# Designing an antibody Fv against a HicB family protein

The target is a HicB family protein from Cyanophyceae, possibly a single domain of it: MLTYKGYTGNIEIDLDTGILFGRVLDIKDVITFQGQTVEEARQEFYNSIDDYLEFCEELGETPEQPLADQLTFQKTP

The starting Fv, with each chain numbered sequentially: VH: QVQLQESGPGLVAPSQSLSITCTVSGFSLSTSKVNWVRQPPGKGLEWLGMIDQDGKTYYNSALKSRLSISKDNSKSQVFLKMNSLHTDDTARYYCARTRLSAMFYWGQGTTLTVSS VL: DIVLTQSPASLSASVGETVTITCRASGNVFNVLAWYQQKQGKSPQLLVYYASNLADGVPSRFSGSGSGTQYSLKINSLQPDDFGSYYCQHNLLSIATFGGGTKLEIK

Folding the sequences together gives this model.
Amino acid sequence: MLTYKGYTGNIEIDLDTGILFGRVLDIKDVITFQGQTVEEARQEFYNSIDDYLEFCEELGETPEQPLADQLTFQKTP
Amino acid sequence: QVQLQESGPGLVAPSQSLSITCTVSGFSLSTSKVNWVRQPPGKGLEWLGMIDQDGKTYYNSALKSRLSISKDNSKSQVFLKMNSLHTDDTARYYCARTRLSAMFYWGQGTTLTVSS
Amino acid sequence: DIVLTQSPASLSASVGETVTITCRASGNVFNVLAWYQQKQGKSPQLLVYYASNLADGVPSRFSGSGSGTQYSLKINSLQPDDFGSYYCQHNLLSIATFGGGTKLEIK
């Protein structure tokens, strides 16, 4: 649903509280984000990715890439 | 290497104001969230507040009227100011960096004593 | 504001025992819950984040579990180095709160 710098994130709503929750998809690390509005959740998604990338650079580590081969092509008859 | 180091006045009289500085290295404040946490002697941890990447601040609701958190990204410094000090504010004050919604990196803390 | 209540407040156990510390939240914290260990005179150190993920370098005898309003930290095969204080912490909508702490004493 959300995309930023090659990463994809979902957003779900908790119906009891109205809080929006999301997670960055297709990586081993658990990167989550929250908001009371879609705009807040989107901004937290961007911030979480930027923080993750900065952290990887600080450690000299290569950031996890989303599965490049996870793209599911349509099965053609 | 990620490091956080707190510095403050050590001893302050009641009713005065506190200013504590957290100096960071090994990461950028423009992409990071930094928290302030205190611990009175022999007691538990108390979250004071946080400043995010964009400079937005969040505070412990019980202390909000007395707290101000700010930062200077170019100096790699985060500031905690607290007004109207009383002896219950005697504590060790920590700054800590959030990663993955948890505080992964902590400073060593600096002790504040509020005493007449 | 969400309040975290830890149980027990203090605990004595022998080396080799398994202990469980609980953290109850006054409202759902959606697994955004961490556990910290603090040895006397030292800064807190992260053990678990997002309810069940072990931080790097934490021994596998530590584990976190739970969801909703009920969370636990389990320490299998308690070692002498495990004594100290333990805190849970939520971080919901950028507001954090610590539990009251559990002091673990080794007999």
């Amino acid at each position: 649903m959300l995309t930023y710098k090659g990463y994809t994130g979902n957003i779900e709503i908790d119906l009891d509280t109205g809080i929006l929750f999301g997670r960055v998809l297709d990586i081993k690390d658990v990167i989550t984000f929250q908001g009371q509005t879609v705009e807040e959740a989107r901004q937290e998604f961007y911030n979480s990715i930027d923080d993750y990338l900065e952290f990887c650079e600080e450690l000299g580590e290569t950031p996890e890439q989303p599965l490049a081969d996870q793209l599911t092509f349509q099965k053609t008859p | 290497q990620v490091q956080l180091q707190e510095s403050g006045p050590g001893l302050v009289a009641p009713s005065q104001s506190l200013s504590i500085t957290c100096t960071v290295s090994g990461f950028s404040l423009s992409t990071s969230k930094v928290n302030w946490v205190r611990q009175p002697p022999g007691k538990g941890l108390e979250w004071l507040g946080m400043i995010d990447q964009d400079g937005k601040t969040y505070y412990n609701s019980a202390l909000k009227s007395r707290l101000s958190i700010s930062k200077d990204n170019s100096k790699s410094q985060v500031f905690l100011k607290m007004n109207s000090l009383h002896t219950d504010d005697t504590a060790r004050y920590y700054c800590a960096r959030t990663r993955l919604s948890a505080m992964f990196y902590w400073g060593q803390g600096t002790t504040l004593t509020v005493s007449s | 504001d969400i309040v975290l209540t830890q149980s027990p407040a203090s605990l004595s156990a022998s080396v080799g025992e398994t202990v469980t510390i609980t953290c109850r939240a006054s409202g759902n914290v959606f697994n955004v819950l961490a556990w910290y260990q603090q040895k006397q005179g030292k800064s807190p150190q992260l053990l678990v984040y997002y309810a069940s993920n072990l931080a790097d370098g934490v021994p596998s005898r530590f584990s976190g579990s739970g969801s909703g309003t009920q969370y636990s930290l389990k320490i299998n095969s308690l070692q002498p180095d495990d004594f100290g204080s333990y805190y849970c912490q939520h971080n919901l909508l950028s507001i954090a709160t610590f539990g009251g702490g559990t002091k673990l004493e080794i007999k």

None of these binders was made or tested, so all structures and binding effects are computed predictions.

## Heavy CDR-H2 and neighbouring loops

In silico, heavy Gln53→Tyr + heavy Ser101→Asp + light Asn53→Thr should leave affinity about the same. Heavy Tyr53 lies against the target's Asn47, as glutamine did, and adds a hydrogen bond to it. Heavy Asp101 hydrogen-bonds to target Thr32, which serine only grazed, while light position 53 stays marginal. New hydrogen bonds need not pay, since polar groups give up water to form them. The starting design remains the current lead.

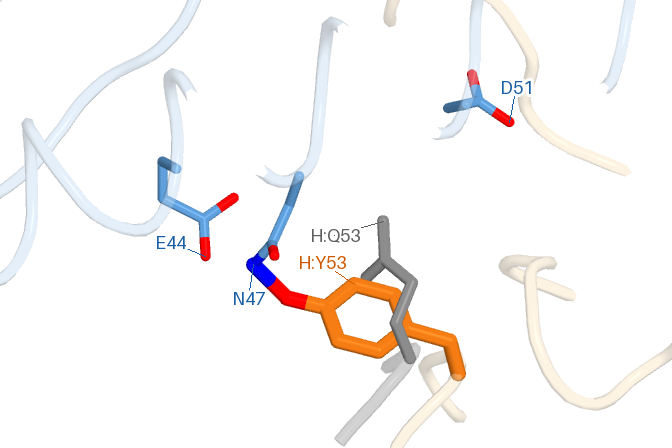
Heavy Gln53→Tyr near target Glu44, Asn47 and Asp51, with the old side chain gray, the new one orange and target residues blue. Here and below, any dashes link polar atoms that lie close in one sampled model; the text follows the consensus of the predictions, so the two can differ.

## Light CDR-L1 and heavy CDR-H3

Adding light Phe30→Trp should make binding tighter. In CDR-L1, phenylalanine rests on Asp14 and Phe21 of the target's strands. Tryptophan keeps those contacts, extends to Glu12 and Ile13, and hydrogen-bonds to Asp14. Its indole offers both a broader face and an NH donor, which probably suits this mix of aromatic and acidic surface. The mutation joins the current lead.

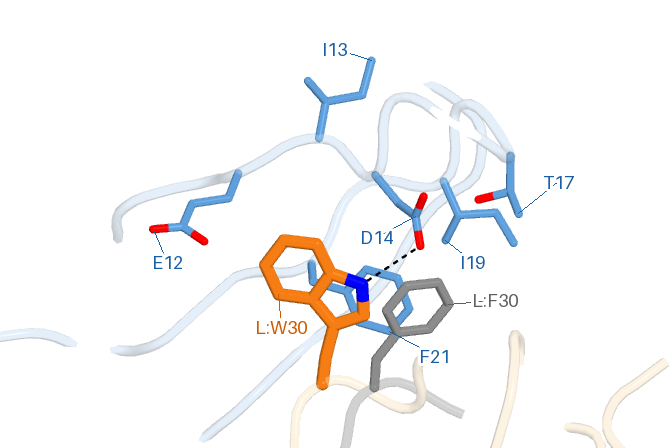
Light Phe30→Trp beside target Glu12, Ile13, Asp14 and Phe21.

Predicted binding by the heavy Leu100→Tyr variant surpasses that of the current lead. Leucine at this CDR-H3 position touches the target's Ile31, whereas tyrosine spans both Ile31, on a strand, and Tyr52, on a helix. Light Val32 and Asn53 also settle against the target. A longer side chain with a polar tip may fit this junction better. Heavy Tyr100 is carried forward.

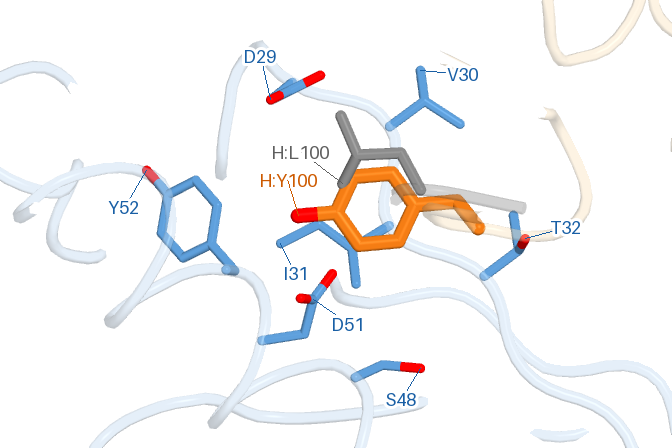
Heavy Leu100→Tyr among target Asp29, Ile31 and Tyr52.

In the model, heavy Thr31→Ser + heavy Arg99→Leu + light Trp30→Phe seems to diminish affinity. Heavy Ser31 gains a hydrogen bond to target Glu54, but heavy Leu99 replaces a salt bridge to target Asp51 with simple packing. Light Phe30 gives up target Glu12, Ile13 and the hydrogen bond to Asp14. That reversal undoes an earlier gain and is a likely contributor, though the other mutations may share the cost. The set is dropped.

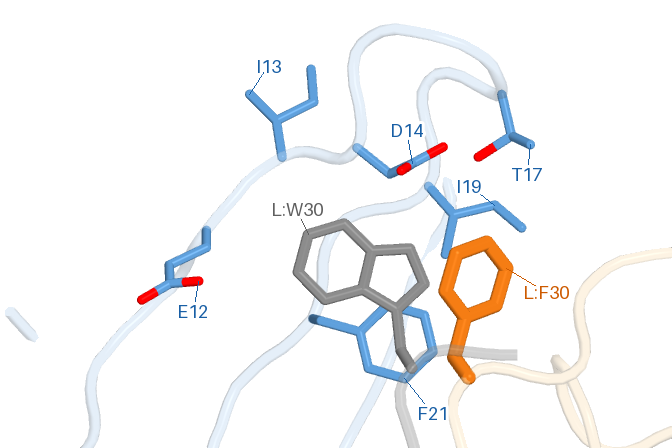
Light Trp30→Phe near target Glu12, Asp14, Ile19 and Phe21.

## Around the acidic helix

The next trial examines heavy Asp52→Lys, and computed binding is essentially unaffected. The CDR-H2 aspartate has no stable target contact, while lysine forms a salt bridge with the target's Glu44. However, heavy Gln53 loses a hydrogen bond to target Asn47 that it makes in the current lead. Heavy Lys33 already pairs with Glu44 in the starting design, so another positive charge may add little. The current lead stands.

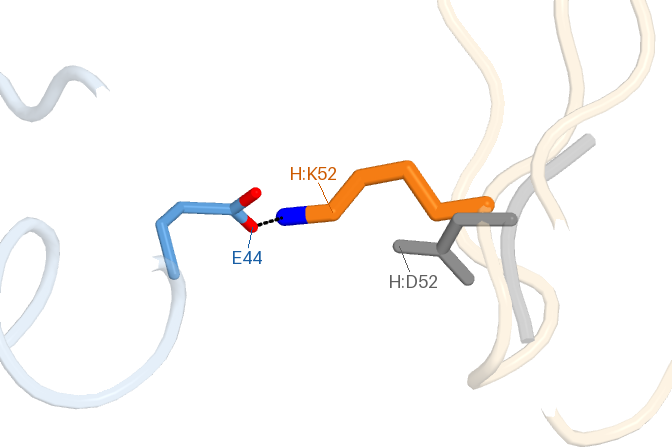
Heavy Asp52→Lys beside target Glu44.

In silico, heavy Gln53→Tyr + heavy Tyr100→Leu + light Trp30→Phe should lower affinity sharply. Heavy Tyr53 touches target Asn47 without glutamine's hydrogen bond. Heavy Leu100 leaves target Ile31 and Tyr52 for Phe55 and a backbone hydrogen bond to Asp51, and light Phe30 again lacks the bond to target Asp14. Heavy Arg97 also loses its salt bridge to Asp51. Both earlier improvements are undone together, which plausibly explains the large drop, and nothing is kept.

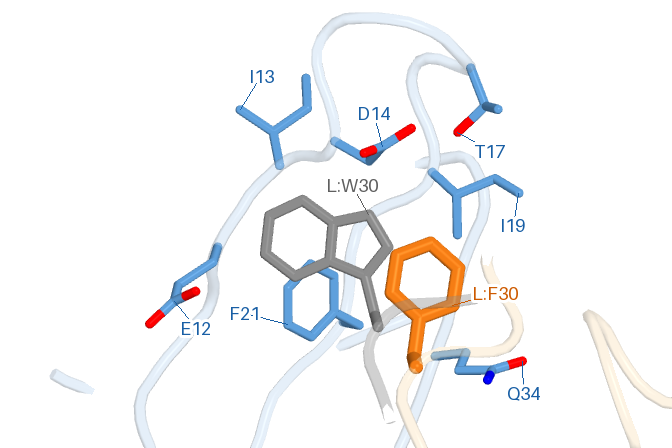
Light Trp30→Phe with target Asp14, Ile19, Phe21 and Gln34.

## Heavy CDR-H3 and CDR-H1

Adding heavy Ser101→Gln should make little difference to binding. Serine only brushes the target strand at Thr32 and Gln34. Glutamine also reaches Phe33 but makes no firm contact, so its extra length appears to go unused. It is not adopted here.

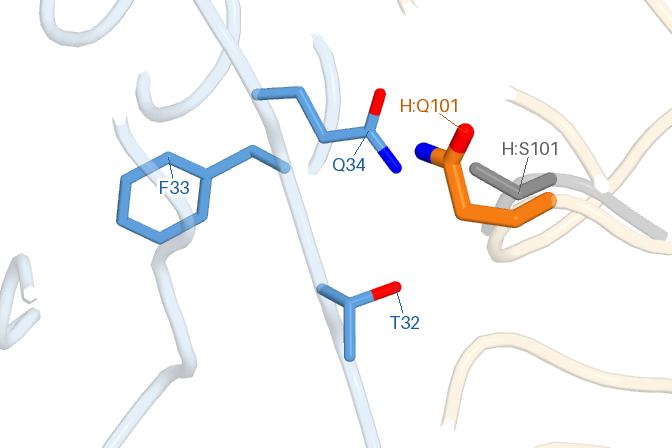
Heavy Ser101→Gln along target Thr32, Phe33 and Gln34.

Predicted binding by the heavy Thr31→Ser variant resembles that of the current lead. The CDR-H1 threonine skims the target's Asp51 and Glu54, whereas serine hydrogen-bonds to Glu54. Water probably competes well for such a bond. The result also suggests that this mutation did not drive the loss when combined with heavy Arg99→Leu and light Trp30→Phe. Threonine stays.

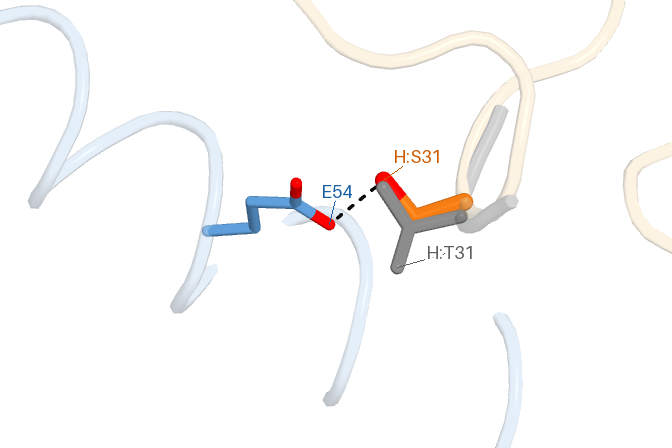
Heavy Thr31→Ser beside target Glu54.

Heavy Arg99→Met seems to leave modelled affinity intact. Methionine still lies on the target's Phe55 and touches Asp51, but cannot form arginine's salt bridge. Meanwhile heavy Tyr100 gains a hydrogen bond to target Asp29, and heavy Ser101 gains one to Thr32. The charge thus looks dispensable, perhaps because the loop compensates. The current lead is unchanged.

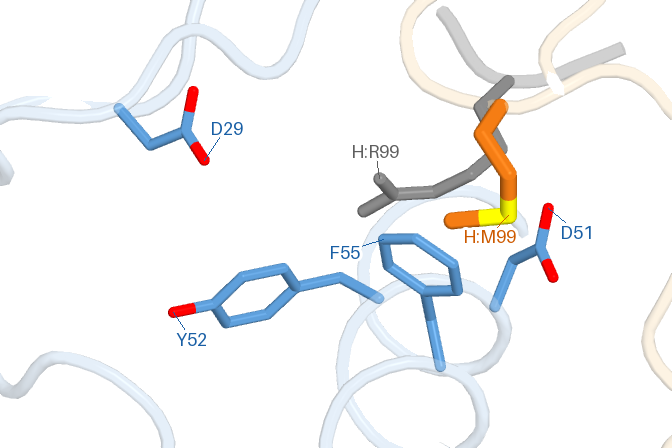
Heavy Arg99→Met near target Asp51 and Phe55.

The next trial combines heavy Asp52→Lys + heavy Arg99→Thr + heavy Ser101→Gln, and predicted binding is enhanced. Heavy Lys52 pairs with target Glu44. Heavy Thr99 trades the salt bridge to target Asp51 for a hydrogen bond while staying on Phe55, and heavy Gln101 now hydrogen-bonds to target Thr32. Elsewhere, heavy Tyr100 bonds to target Asp29, heavy Val2 meets Glu58, and the backbone of heavy Ser28 bonds to Glu54.

The lysine and glutamine were each neutral alone, and the threonine has not been tried alone. The gain could therefore come from Thr99 or from the combination. All three enter the current lead.

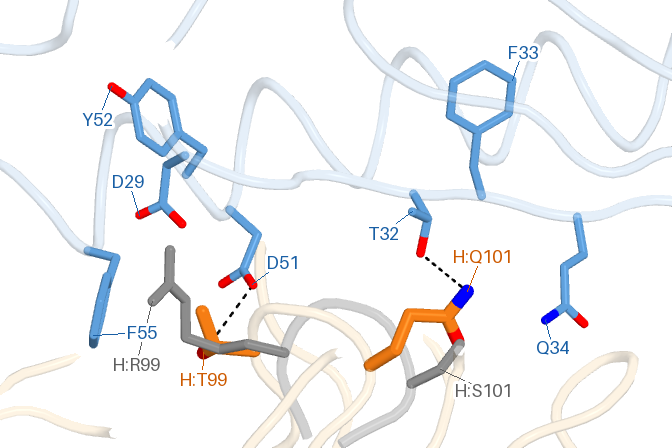
Heavy Arg99→Thr + heavy Ser101→Gln near target Thr32, Asp51 and Phe55.

In silico, heavy Tyr100→Gln should not appreciably alter affinity. Glutamine gives up the ring's packing on the target's Asp29, Ile31, Tyr52 and Phe55. It keeps the hydrogen bond to Asp29 and adds one to the backbone of target Val30. An aromatic ring is apparently optional here if polar contacts take its place. Tyrosine is retained.

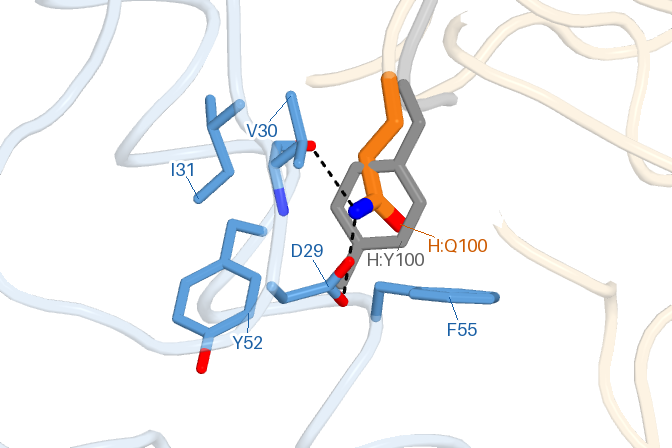
Heavy Tyr100→Gln among target Asp29, Val30, Ile31 and Tyr52.

## The light-chain loops and the rim of the interface

Adding light Asp56→Ser should leave binding much as it is. The CDR-L2 aspartate sits near the target's Glu61, a pairing of like charges, and serine makes no lasting contact. The repulsion is probably weak and screened by water, so removing it gains little. The mutation is not kept.

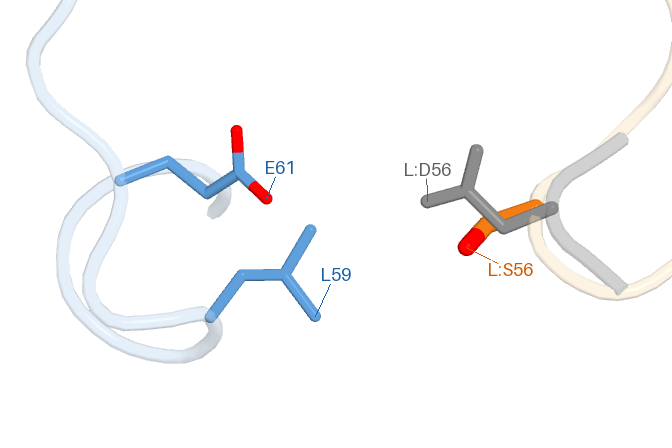
Light Asp56→Ser near target Leu59 and Glu61.

Predicted binding by the heavy Gln53→Asp + heavy Thr99→Ser + light Leu92→Thr variant trails that of the current lead. Heavy Asp53 largely withdraws from target Asn47 and brings negative charge toward an acidic helix. Heavy Ser99 stays on target Phe55 but loses the hydrogen bond to Asp51. In CDR-L3, light Thr92 no longer covers target Ile19 and Phe21 as leucine did. Every side chain shrinks and loses contact, so no single one can be blamed. The set is discarded.

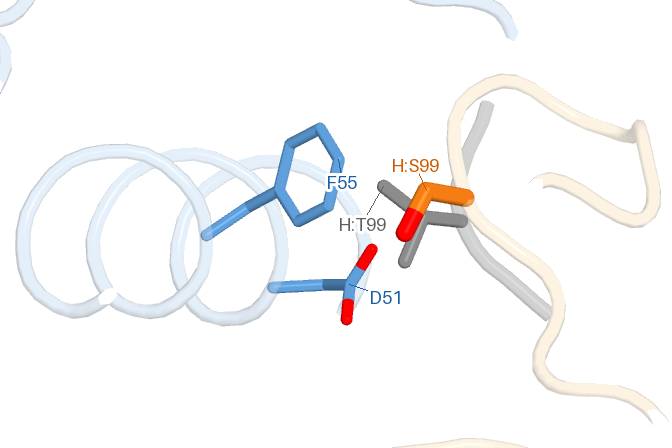
Heavy Thr99→Ser beside target Asp51 and Phe55.

In the model, heavy Tyr100→Trp + light Trp30→Gln + light Leu92→Met seems to diminish affinity greatly. Heavy Trp100 keeps contact with target Ile31, Tyr52 and Phe55 but loses the hydrogen bond to Asp29. Light Gln30 holds only target Phe21, abandoning Glu12 and Asp14, while light Met92 keeps Ile19 but leaves Phe21. Losing light Trp30 fits the earlier declines, although this trial cannot separate the three effects. None is carried forward.

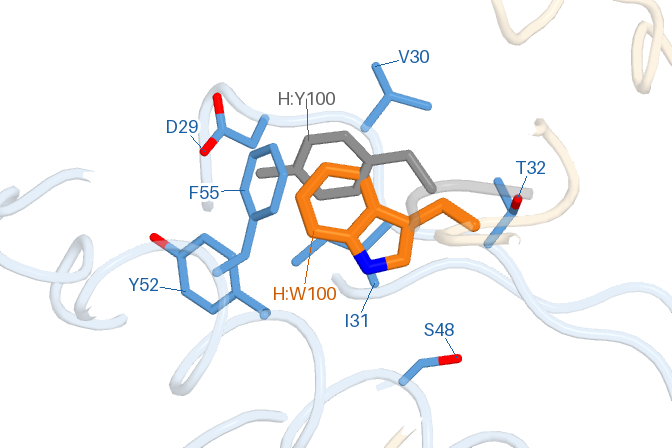
Heavy Tyr100→Trp among target Asp29, Ile31, Tyr52 and Phe55.

The next trial examines light Leu93→Phe, and computed binding is diminished. Leucine fits along the target's Ile19, Gln34, Gly35 and Gln36. Phenylalanine preserves the backbone hydrogen bond to Gln34, but its packing is limited to Ile19 and Gln36. Heavy Thr99 also loses its bond to target Asp51, though heavy Lys52 gains a salt bridge to Glu40. A rigid ring may follow this surface less closely than a branched aliphatic chain. Leucine stays.

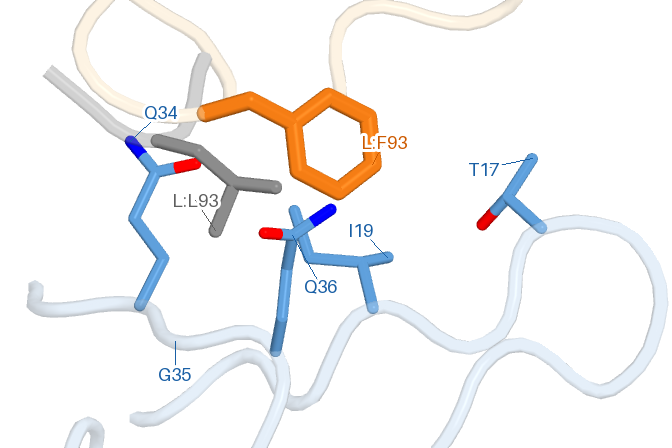
Light Leu93→Phe against target Ile19, Gln34, Gly35 and Gln36.

In silico, heavy Ser28→Thr should leave affinity about the same. This CDR-H1 position hydrogen-bonds to the target's Glu54 through its backbone, which either residue can do. The added methyl group finds no new contact, and serine remains.

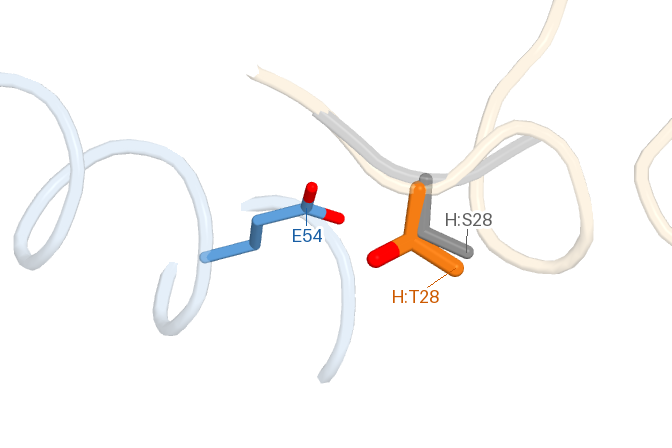
Heavy Ser28→Thr beside target Glu54.

## The whole interface

The best design carries light Phe30→Trp + heavy Leu100→Tyr + heavy Asp52→Lys + heavy Arg99→Thr + heavy Ser101→Gln. It is predicted to bind far better than the starting Fv, with a confidently modelled interface.

Its sequence is: VH: QVQLQESGPGLVAPSQSLSITCTVSGFSLSTSKVNWVRQPPGKGLEWLGMIKQDGKTYYNSALKSRLSISKDNSKSQVFLKMNSLHTDDTARYYCARTTYQAMFYWGQGTTLTVSS VL: DIVLTQSPASLSASVGETVTITCRASGNVWNVLAWYQQKQGKSPQLLVYYASNLADGVPSRFSGSGSGTQYSLKINSLQPDDFGSYYCQHNLLSIATFGGGTKLEIK

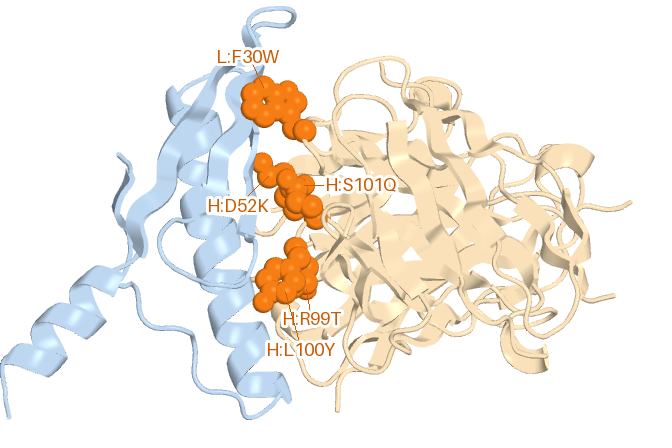
The final complex, with the target pale blue, the binder pale orange and side chains that differ from the start shown as orange spheres.

On the target's strands, the predictions favor a broad aromatic with a hydrogen-bond donor at light position 30, where tryptophan covers target Glu12, Asp14 and Phe21. They favor leucine at light 93 and, less certainly, at light 92, both over target Ile19. Backbone hydrogen bonds from light Asn91 and Leu93 to target Gln34 complete this side.

Between strand and helix, heavy position 100 does best in the model with a long side chain whose polar tip can reach target Asp29, either tyrosine or glutamine. Along the acidic helix, heavy Lys33 and Lys52 meet target Glu44, while heavy Arg97 meets Asp51 and Glu58. Heavy 99 needs no charge, and threonine there, adopted together with heavy Lys52 and Gln101, bonds to target Asp51. It also rests on target Phe55, as do heavy Phe104 and Tyr105.

The predictions argue against shrinking light Trp30, placing phenylalanine at light 93, or returning heavy 100 to leucine. They offer little reward for an isolated new hydrogen bond or salt bridge, or for removing a like charge at the rim.